Designing a minibinder against endoribonuclease YbeY

The target was endoribonuclease YbeY from Eubacteriales, possibly a single domain of it: MKHAIYFQNRQKVVSITPAIRALVRRAVAETLREEAFPHPAEISVSFVDSEEIHALNLSYRGKDKPTDVLSFPMAREEEAGDIDPGNGAVLLGDIVICAEKAISQAQEYGHSPEREFAFLAVHSTLHLLGYDHESAAEDEVYMNQTQEKILTKIGATRT

The starting design was an 88-residue minibinder: MKKSYRLTIDLDGKKMTFEIKNKEDKKKIIEIVKEIIKSYSEDDEENRQKRRALRYFIKAIREVGNGVPKETLESPNGIGKITIKELK

Here is the predicted structure of the unmutated complex.
């Protein structure tokens, strides 16, 4: 099954390399496969700076601070399955990654930047699918286990 | 008795303005925006981004009058915003 995964880079502080984009693409696709998502999905991944994600976090979540990633599920109304007329995929949503925060977190945790971007992508894709580690302890355990399984499978190991 | 709102959708520099005076106006505007989405039907980056932004704005329009309104909401993909102002 082929998913439509699109990238936008809207920041210039961090180099978003082809290696980062390739690993993020695999992370999103493998998450959808692991969760047995039954349709072709469209997901947009945007790389932004701290200022932009701060504004989004404030306007959408009421939090006046930057964050590392935001997930924006599309409304899944009962009409027509929310199929994109241009590519025929189900519109799953947007993932917005703060590139600066990803780099600083990779350094803090001792990971490669590629690993950290992939982690944020897996985490956010699970959120787009409806998992919520803040409101359900079972989701937190499942998400943690599933994230590590996927990252290992795509070759984004902690080392 | 019932509050009225002015919506401005700014999509990649092109502005559309609507007024909501009742629930029927809200439904009609949502239908108009859905038709605009269909008009951006080509499978290229520009059209995809416009369709995505407009779908997020439909979510915002549904919430008009259902609580404390956001005055401005930027689309997550960065190409547009919707402004909602209470009239009077």

The design laid its second helix across the target. From that helix, Arg52 formed salt bridges with target Glu42 and Asp94, Tyr56 lay against target Phe72, Met74 and Asp94, and Arg51 and Arg55 paired with Asp84 and Asp82 in an acidic target loop. A binder loop carrying Leu73 and Pro76 reached the area around target Tyr60.

All structures and binding effects here came from computed models of the complex, and none was measured. Each round made several replacements in the best design so far, called the parent. Replacements always name binder positions.

1. Asp43Thr+Arg55Trp+Lys70Leu. Asp43 had touched target Gly86, Arg55 had met target Met74, Leu91 and Asp82, and Lys70 had hydrogen-bonded to the backbone of target Ser59. The mutant was predicted to bind less avidly than the parent and was set aside. It could not be placed reliably on the target. Losing a salt bridge and a hydrogen bond may have contributed.

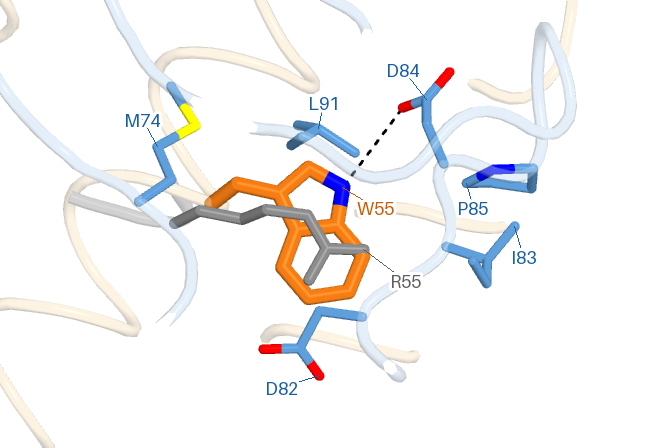
Arg55Trp near target Met74, Asp82 and Leu91, with the old side chain gray, the new one orange and target residues blue. Here and below, any dashes link polar atoms that lie close in one sampled model; the text counts only contacts that most of the models share.

2. Arg48Ile+Arg52Glu+Lys59Asp. Arg48 had rested on target Tyr6, Arg52 had bridged target Glu42 and Asp94, and Lys59 had bonded to the backbone of target Pro73. The predicted effect on binding was strongly detrimental, so the starting design stayed. No dependable arrangement emerged, but turning two positive side chains negative beside an acidic surface probably exchanged attraction for repulsion.

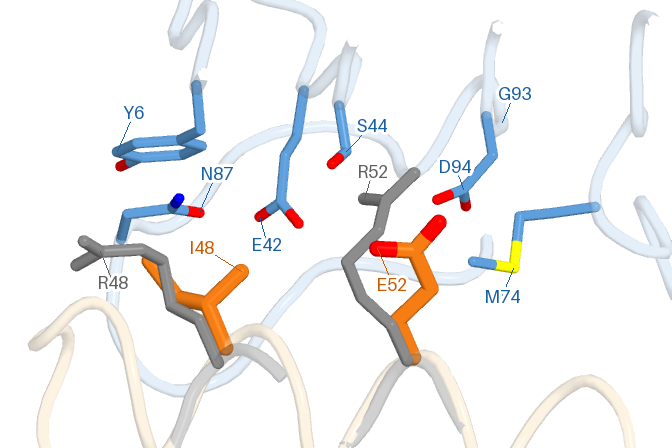
Arg52Glu and Arg48Ile, overlaid on the parent's pose, with target Tyr6, Glu42 and Asp94.

3. Arg55Leu+Asn66Asp+Glu74Phe. Arg55 had lain against target Met74 and Leu91 while pairing with target Asp82. Asn66 had no lasting contact, and the backbone of Glu74 had bonded to target Tyr60. The computed effect on binding was positive, and this variant became the parent. Leu55 rested on target Met74, Phe74 kept the backbone bond, Asp66 stayed free, and Arg48 gained contact with target Glu42. Leucine may suit the nonpolar patch at target Met74, though its contribution was not isolated.

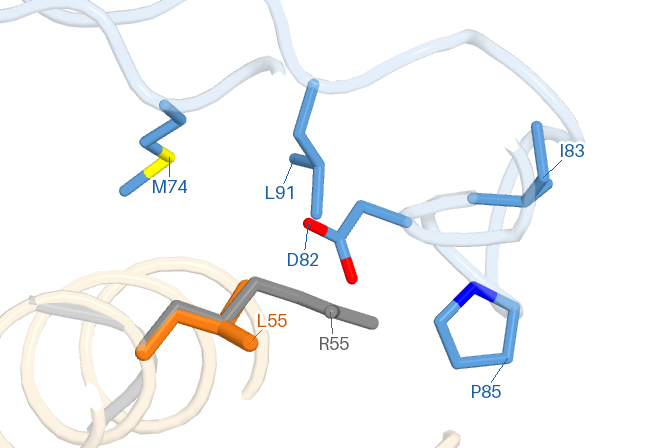
Arg55Leu with target Met74, Asp82 and Leu91.

4. Val33Leu+Gln49Asp+Tyr56Arg. Val33 had no regular partner, and Gln49 had bonded to target Gln8. Tyr56 had nestled against target Phe72, Met74 and Asp94, hydrogen-bonding to the first and last. The replacements weakened predicted binding and were dropped. Asp49 kept its bond, and Arg56 made a salt bridge to target Asp94 among several other contacts. However, Arg52 lost its hold on target Met74 and the Gly93 backbone, suggesting that a second arginine disturbed its neighbor.

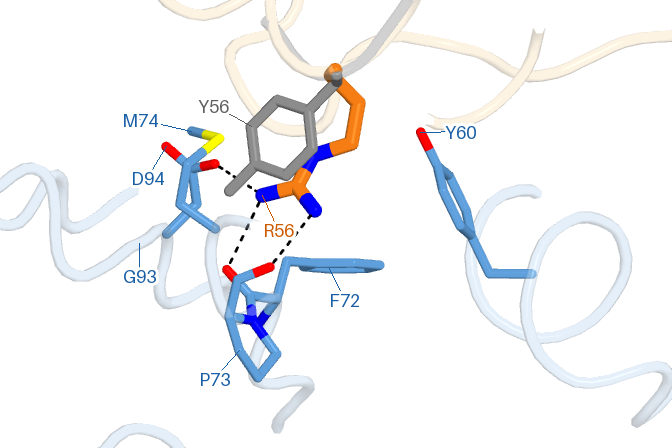
Tyr56Arg with target Tyr60, Phe72, Met74 and Asp94.

5. Gln49Ile+Pro69Gly+Gly78Pro. Gln49 had bonded to target Gln8, Pro69 had no persistent contact, and Gly78 had grazed target Arg10 and Glu52. The models suggested a more potent binder, which became the new parent. Ile49 gave up the hydrogen bond, Gly69 remained free, and Pro78 only brushed target Arg10. Elsewhere, Ile37, Arg51 and Arg52 gained packing against target Pro85, Asp84 and Glu42, respectively, while a few other contacts lapsed. The replaced residues' own contacts did not explain the gain; altered loop flexibility may have let the binder settle differently.

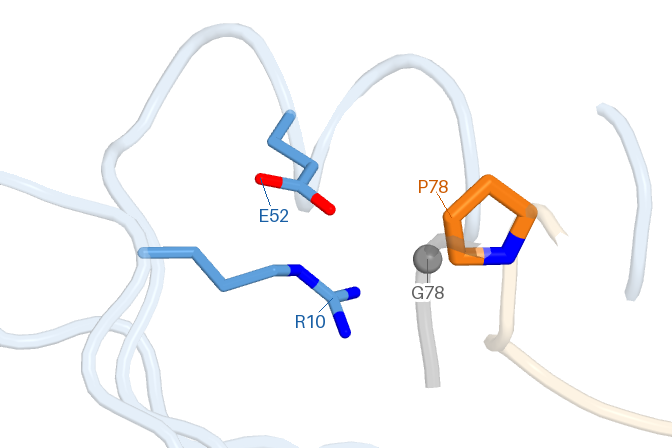
Gly78Pro with target Arg10 and Glu52.

6. Lys14Glu+Ser75Phe+Asn77Asp. Lys14 had no stable contact, Ser75 had skimmed target Phe72, and Asn77 had lightly touched target Gln8, Arg10 and Asp94. The mutant was expected to bind far less avidly than the parent and was discarded. Phe75 scarcely reached target Asp94, Asp77 held no contact, and Leu73 came away from target Ser59 and Tyr60. Added bulk or negative charge may have displaced the binder loop.

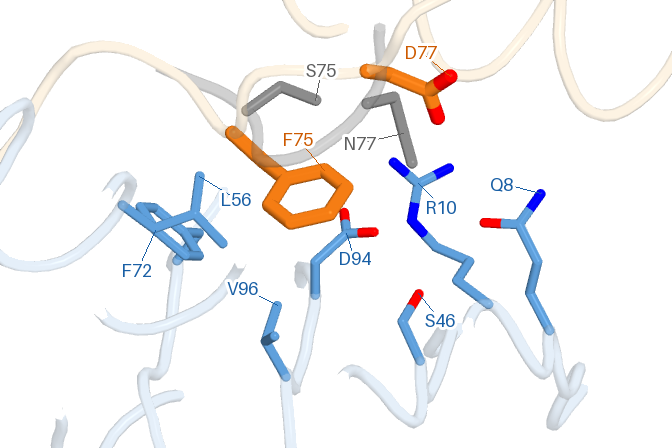
Asn77Asp and Ser75Phe with target Gln8, Arg10, Phe72 and Asp94.

7. Arg51Phe+Leu55Asn+Pro76Arg. In this parent, Arg51 had paired with target Asp84, and Leu55 had leaned on target Asp82, Asp84 and Leu91. Pro76 had sat among target Leu56, Phe72, Asp94 and Val96, its backbone bonded to target Arg10. The modelled effect was severely detrimental, and the parent was kept. The complex was too uncertain to interpret, but removing a salt bridge and making two nonpolar contact residues polar were plausible costs.

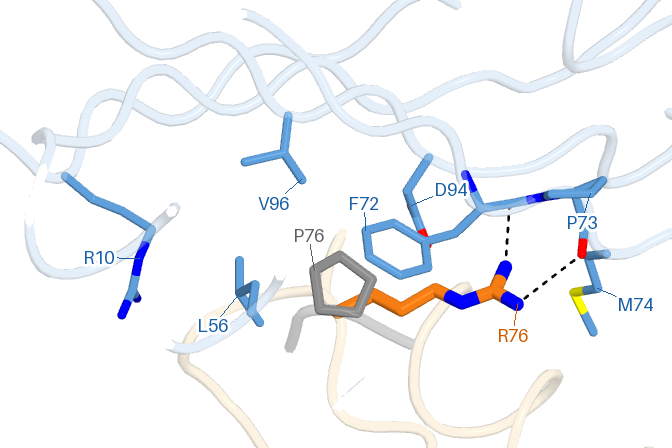
Pro76Arg with target Arg10, Leu56, Phe72 and Val96.

8. Ile37His+Lys38Gly+Leu73Val. Ile37 had pressed on target Pro85, which Lys38 just reached, and Leu73 had covered target Ser59, Tyr60 and Phe72. The predicted effect on binding was strongly negative, and nothing was carried forward. No trustworthy placement was found. Glycine could have loosened the binder's first helix, and valine may have been too short to stand in for leucine.

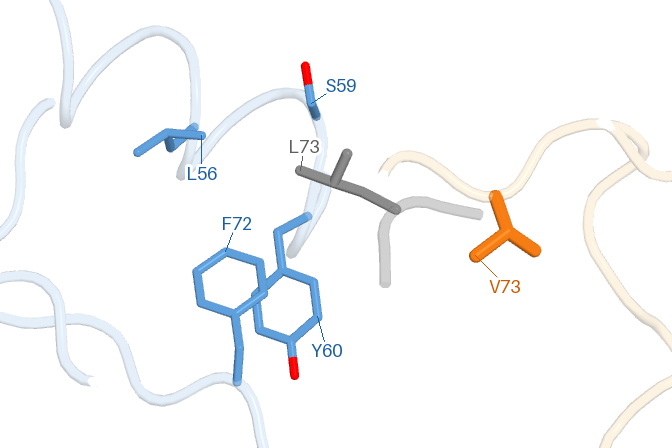
Leu73Val, overlaid on the parent's pose, with target Ser59, Tyr60 and Phe72.

9. Arg52Tyr+Tyr56Phe+Arg62Leu. Arg52 had paired with target Glu42 and Asp94, Tyr56 had hydrogen-bonded to target Phe72 and Asp94, and Arg62 had paired with target Asp82. The combination greatly weakened computed binding and was rejected. Its position on the target was unresolved. Stripping two positive charges and the position 56 hydroxyl probably dismantled much of the polar network.

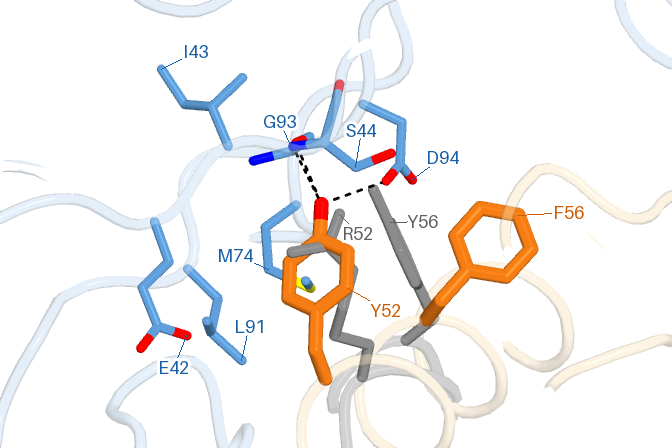
Arg52Tyr and Tyr56Phe with target Glu42, Ser44, Met74 and Asp94.

10. Ile37Phe+Tyr56Asn+Ser75Leu. Ile37 had touched target Pro85, Tyr56 had engaged target Phe72, Met74 and Asp94, and Ser75 had grazed target Phe72. Predictions made this binder far less potent than the parent, which stayed. They gave no reliable geometry, but asparagine presumably lacked tyrosine's reach, and the two larger side chains may have crowded their sites.

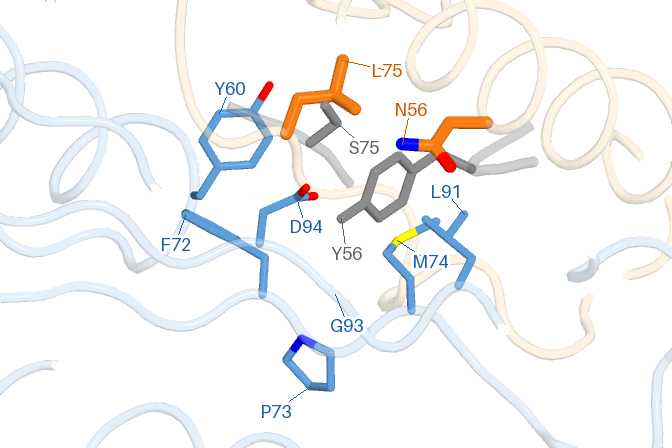
Tyr56Asn and Ser75Leu with target Phe72, Met74 and Asp94.

11. Tyr56Gln+Leu73Trp+Pro76Met. Tyr56 had bonded to target Phe72 and Asp94, while Leu73 and Pro76 had covered the patch around target Leu56, Tyr60 and Phe72. The mutant was predicted to bind much less avidly and was not kept. Gln56 retained only contact with target Met74, and Trp73 hardly touched target Tyr60. Met76 lay against target Arg10 and Val96, its backbone now bonded to target Gln8. The lost tyrosine bonds and a poorly seated binder loop probably both mattered.

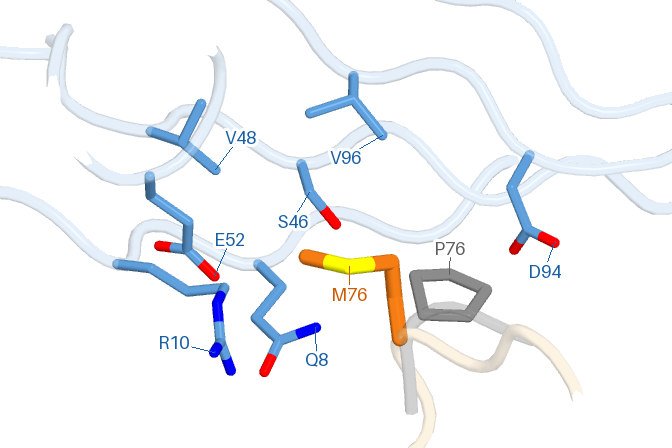
Pro76Met, with the parent overlaid on the new pose, near target Gln8, Arg10 and Val96.

12. Lys34Arg+Arg48Val+Tyr56Glu. Lys34 had formed a salt bridge with target Asp82, Arg48 had rested on target Tyr6, and Tyr56 had bonded to target Asp94. The computed effect was highly detrimental, leaving the parent in place. New contacts could not be assigned with confidence. Glutamate at binder position 56 would probably be repelled by the aspartate that tyrosine had engaged.

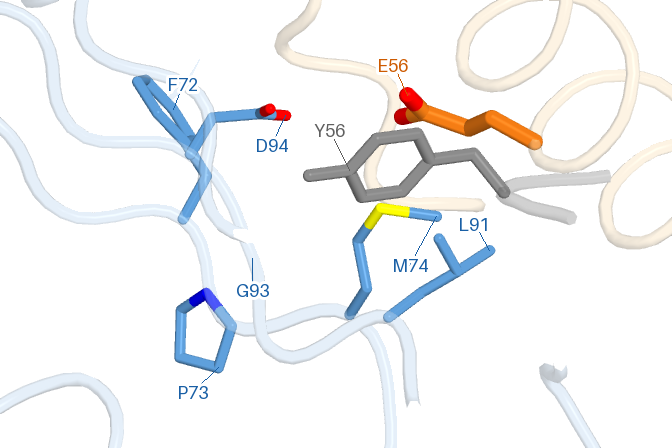
Tyr56Glu with target Phe72, Met74 and Asp94.

13. Leu55Tyr+Lys59Arg+Pro76Tyr. Leu55 had met target Asp82, Asp84 and Leu91, Lys59 had bonded to the backbone of target Met74, and Pro76 had bonded to target Arg10 from its seat on target Phe72. The expected effect on binding was sharply negative, and the variant was dropped. Both tyrosines found packing partners, but the bonds to target Arg10 and Met74 disappeared, and binder Arg59 approached the like-charged target Arg76. Binder Arg51, Arg52 and Leu73 each lost a contact, so crowding and repulsion may have outweighed the new packing.

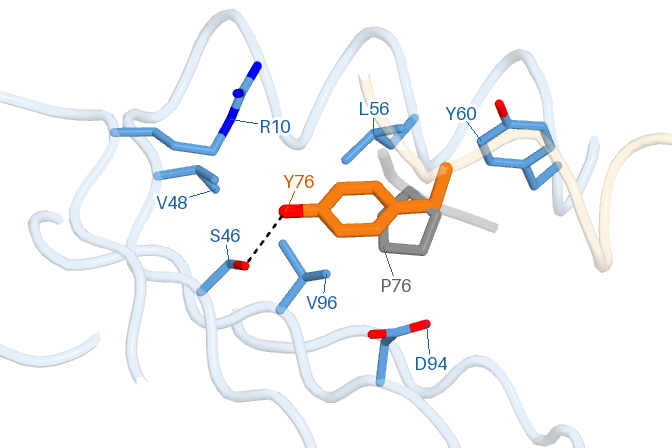
Pro76Tyr with target Arg10, Ser46, Leu56, Asp94 and Val96.

14. Arg48Phe+Tyr56Gln+Arg62Lys. Arg48 had touched target Tyr6, Tyr56 had held target Phe72, Met74 and Asp94, and Arg62 had paired with target Asp82. These replacements markedly weakened modelled binding, so the parent remained. The binding mode was uncertain. Lysine preserved the charge, but glutamine may again have failed to supply tyrosine's hydrogen bonds, as in round 11.

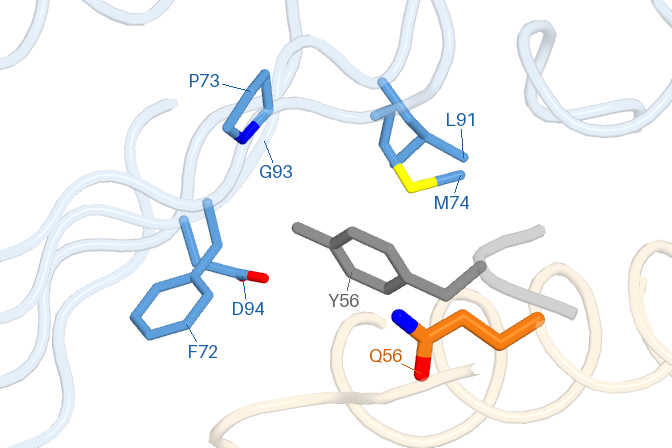
Tyr56Gln with target Phe72, Met74 and Asp94.

15. Arg48Ile+Arg51Asn+Leu55Met. Arg48 had lain on target Tyr6, Arg51 on target Asp84 and Pro85, and Leu55 on target Asp82, Asp84 and Leu91. The resulting binder was computed to be much less potent and was set aside. No convincing complex was obtained. Asparagine could not preserve the salt bridge to target Asp84, one possible cause shared with round 7.

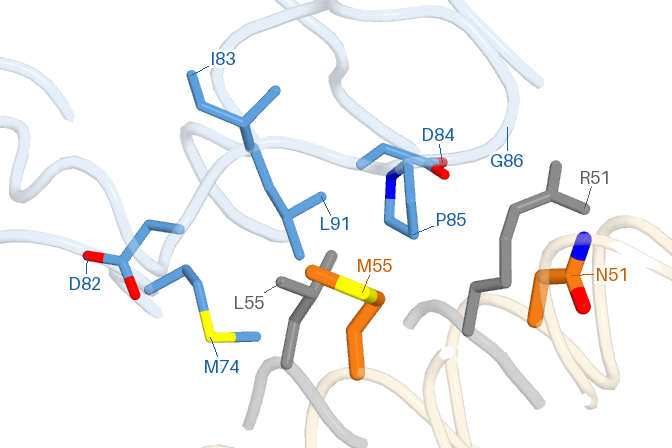
Leu55Met and Arg51Asn with target Asp82, Asp84, Pro85 and Leu91.

16. Lys23Glu+Glu71Lys+Leu73Ala. Lys23 had no consistent partner, Glu71 had brushed target Ser59, and Leu73 had fitted against target Ser59, Tyr60 and Phe72. The mutant was expected to bind far less avidly, and the parent was retained. None of the new residues held a contact. Phe74 picked up target Leu56 and Ser59, while Pro76 lost target Leu56. Since the other two sites had hardly engaged the target, trimming the leucine was the likeliest cause.

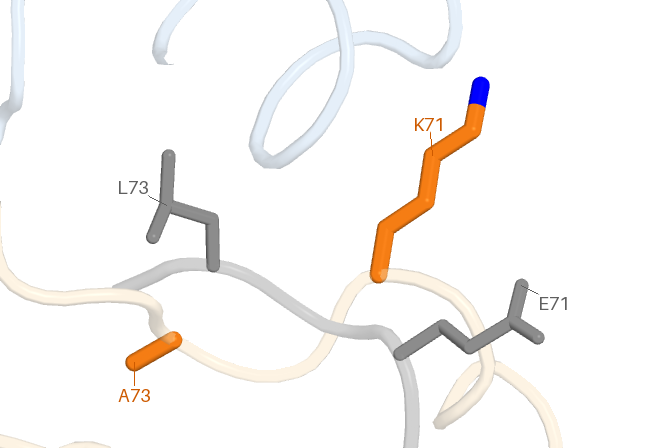
Leu73Ala and Glu71Lys, with the parent overlaid on the new pose and only the binder drawn.

17. Lys38Val+Tyr56Val+Pro76Arg. Lys38 had skimmed target Pro85, Tyr56 had bonded to target Phe72 and Asp94, and Pro76 had rested on target Leu56, Phe72, Asp94 and Val96. The predicted effect was heavily detrimental, and the replacements were discarded. The models did not settle on a credible placement. Valine offered neither ring nor hydroxyl, and arginine probably fitted proline's largely nonpolar site poorly.

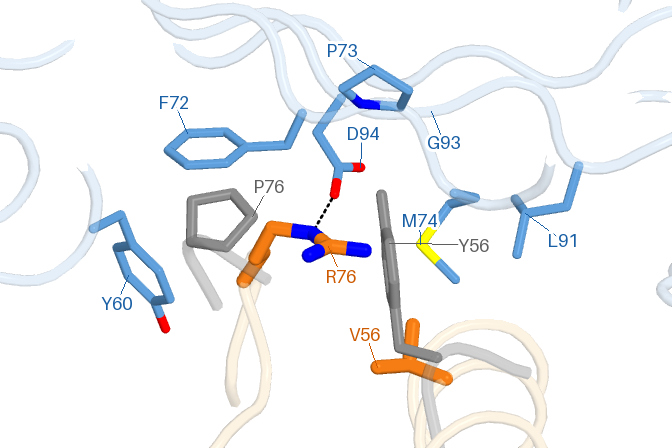
Pro76Arg and Tyr56Val with target Tyr60, Phe72, Met74 and Asp94.

The best design was the one from round 5, carrying Gln49Ile+Arg55Leu+Asn66Asp+Pro69Gly+Glu74Phe+Gly78Pro. It was predicted to bind far better than the start, and its interface was modelled with confidence.

Its sequence was: MKKSYRLTIDLDGKKMTFEIKNKEDKKKIIEIVKEIIKSYSEDDEENRIKRRALLYFIKAIREVGDGVGKETLFSPNPIGKITIKELK

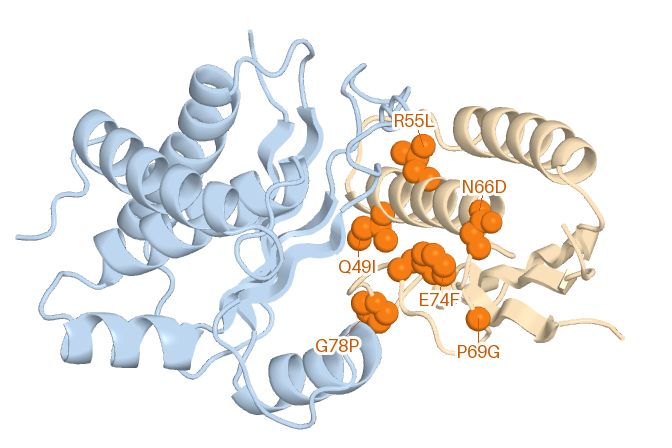
The final complex, with the target pale blue, the binder pale orange and side chains that differ from the start as orange spheres.

Because replacements always came in groups, the preferences at single positions are inferences. The predictions favor a positively charged helix face against the target's acidic residues: Arg52 for target Glu42 and Asp94, Arg51 for target Asp84, and Arg62, joined by Lys34 from the first helix, for target Asp82. At binder position 56 they favor tyrosine, which combines packing against target Met74 with hydrogen bonds to target Asp94 and the Phe72 backbone. Arg48 on target Tyr6 and Lys59 on target Met74 complete that face.

Around it, they favor nonpolar side chains of moderate size: Ile37 on target Pro85, Leu55 by target Leu91, Leu73 on target Tyr60 and Phe72, and Pro76 among target Leu56, Phe72 and Val96. They argue against acidic residues facing target Asp94, removal of the salt-bridging arginines at binder positions 51 and 52, substitutes for Tyr56, bulky residues at binder positions 55, 75 and 76, and either shrinking or enlarging Leu73. Both predicted gains left Arg51, Arg52, Tyr56, Leu73 and Pro76 of the binder intact and changed the residues around them.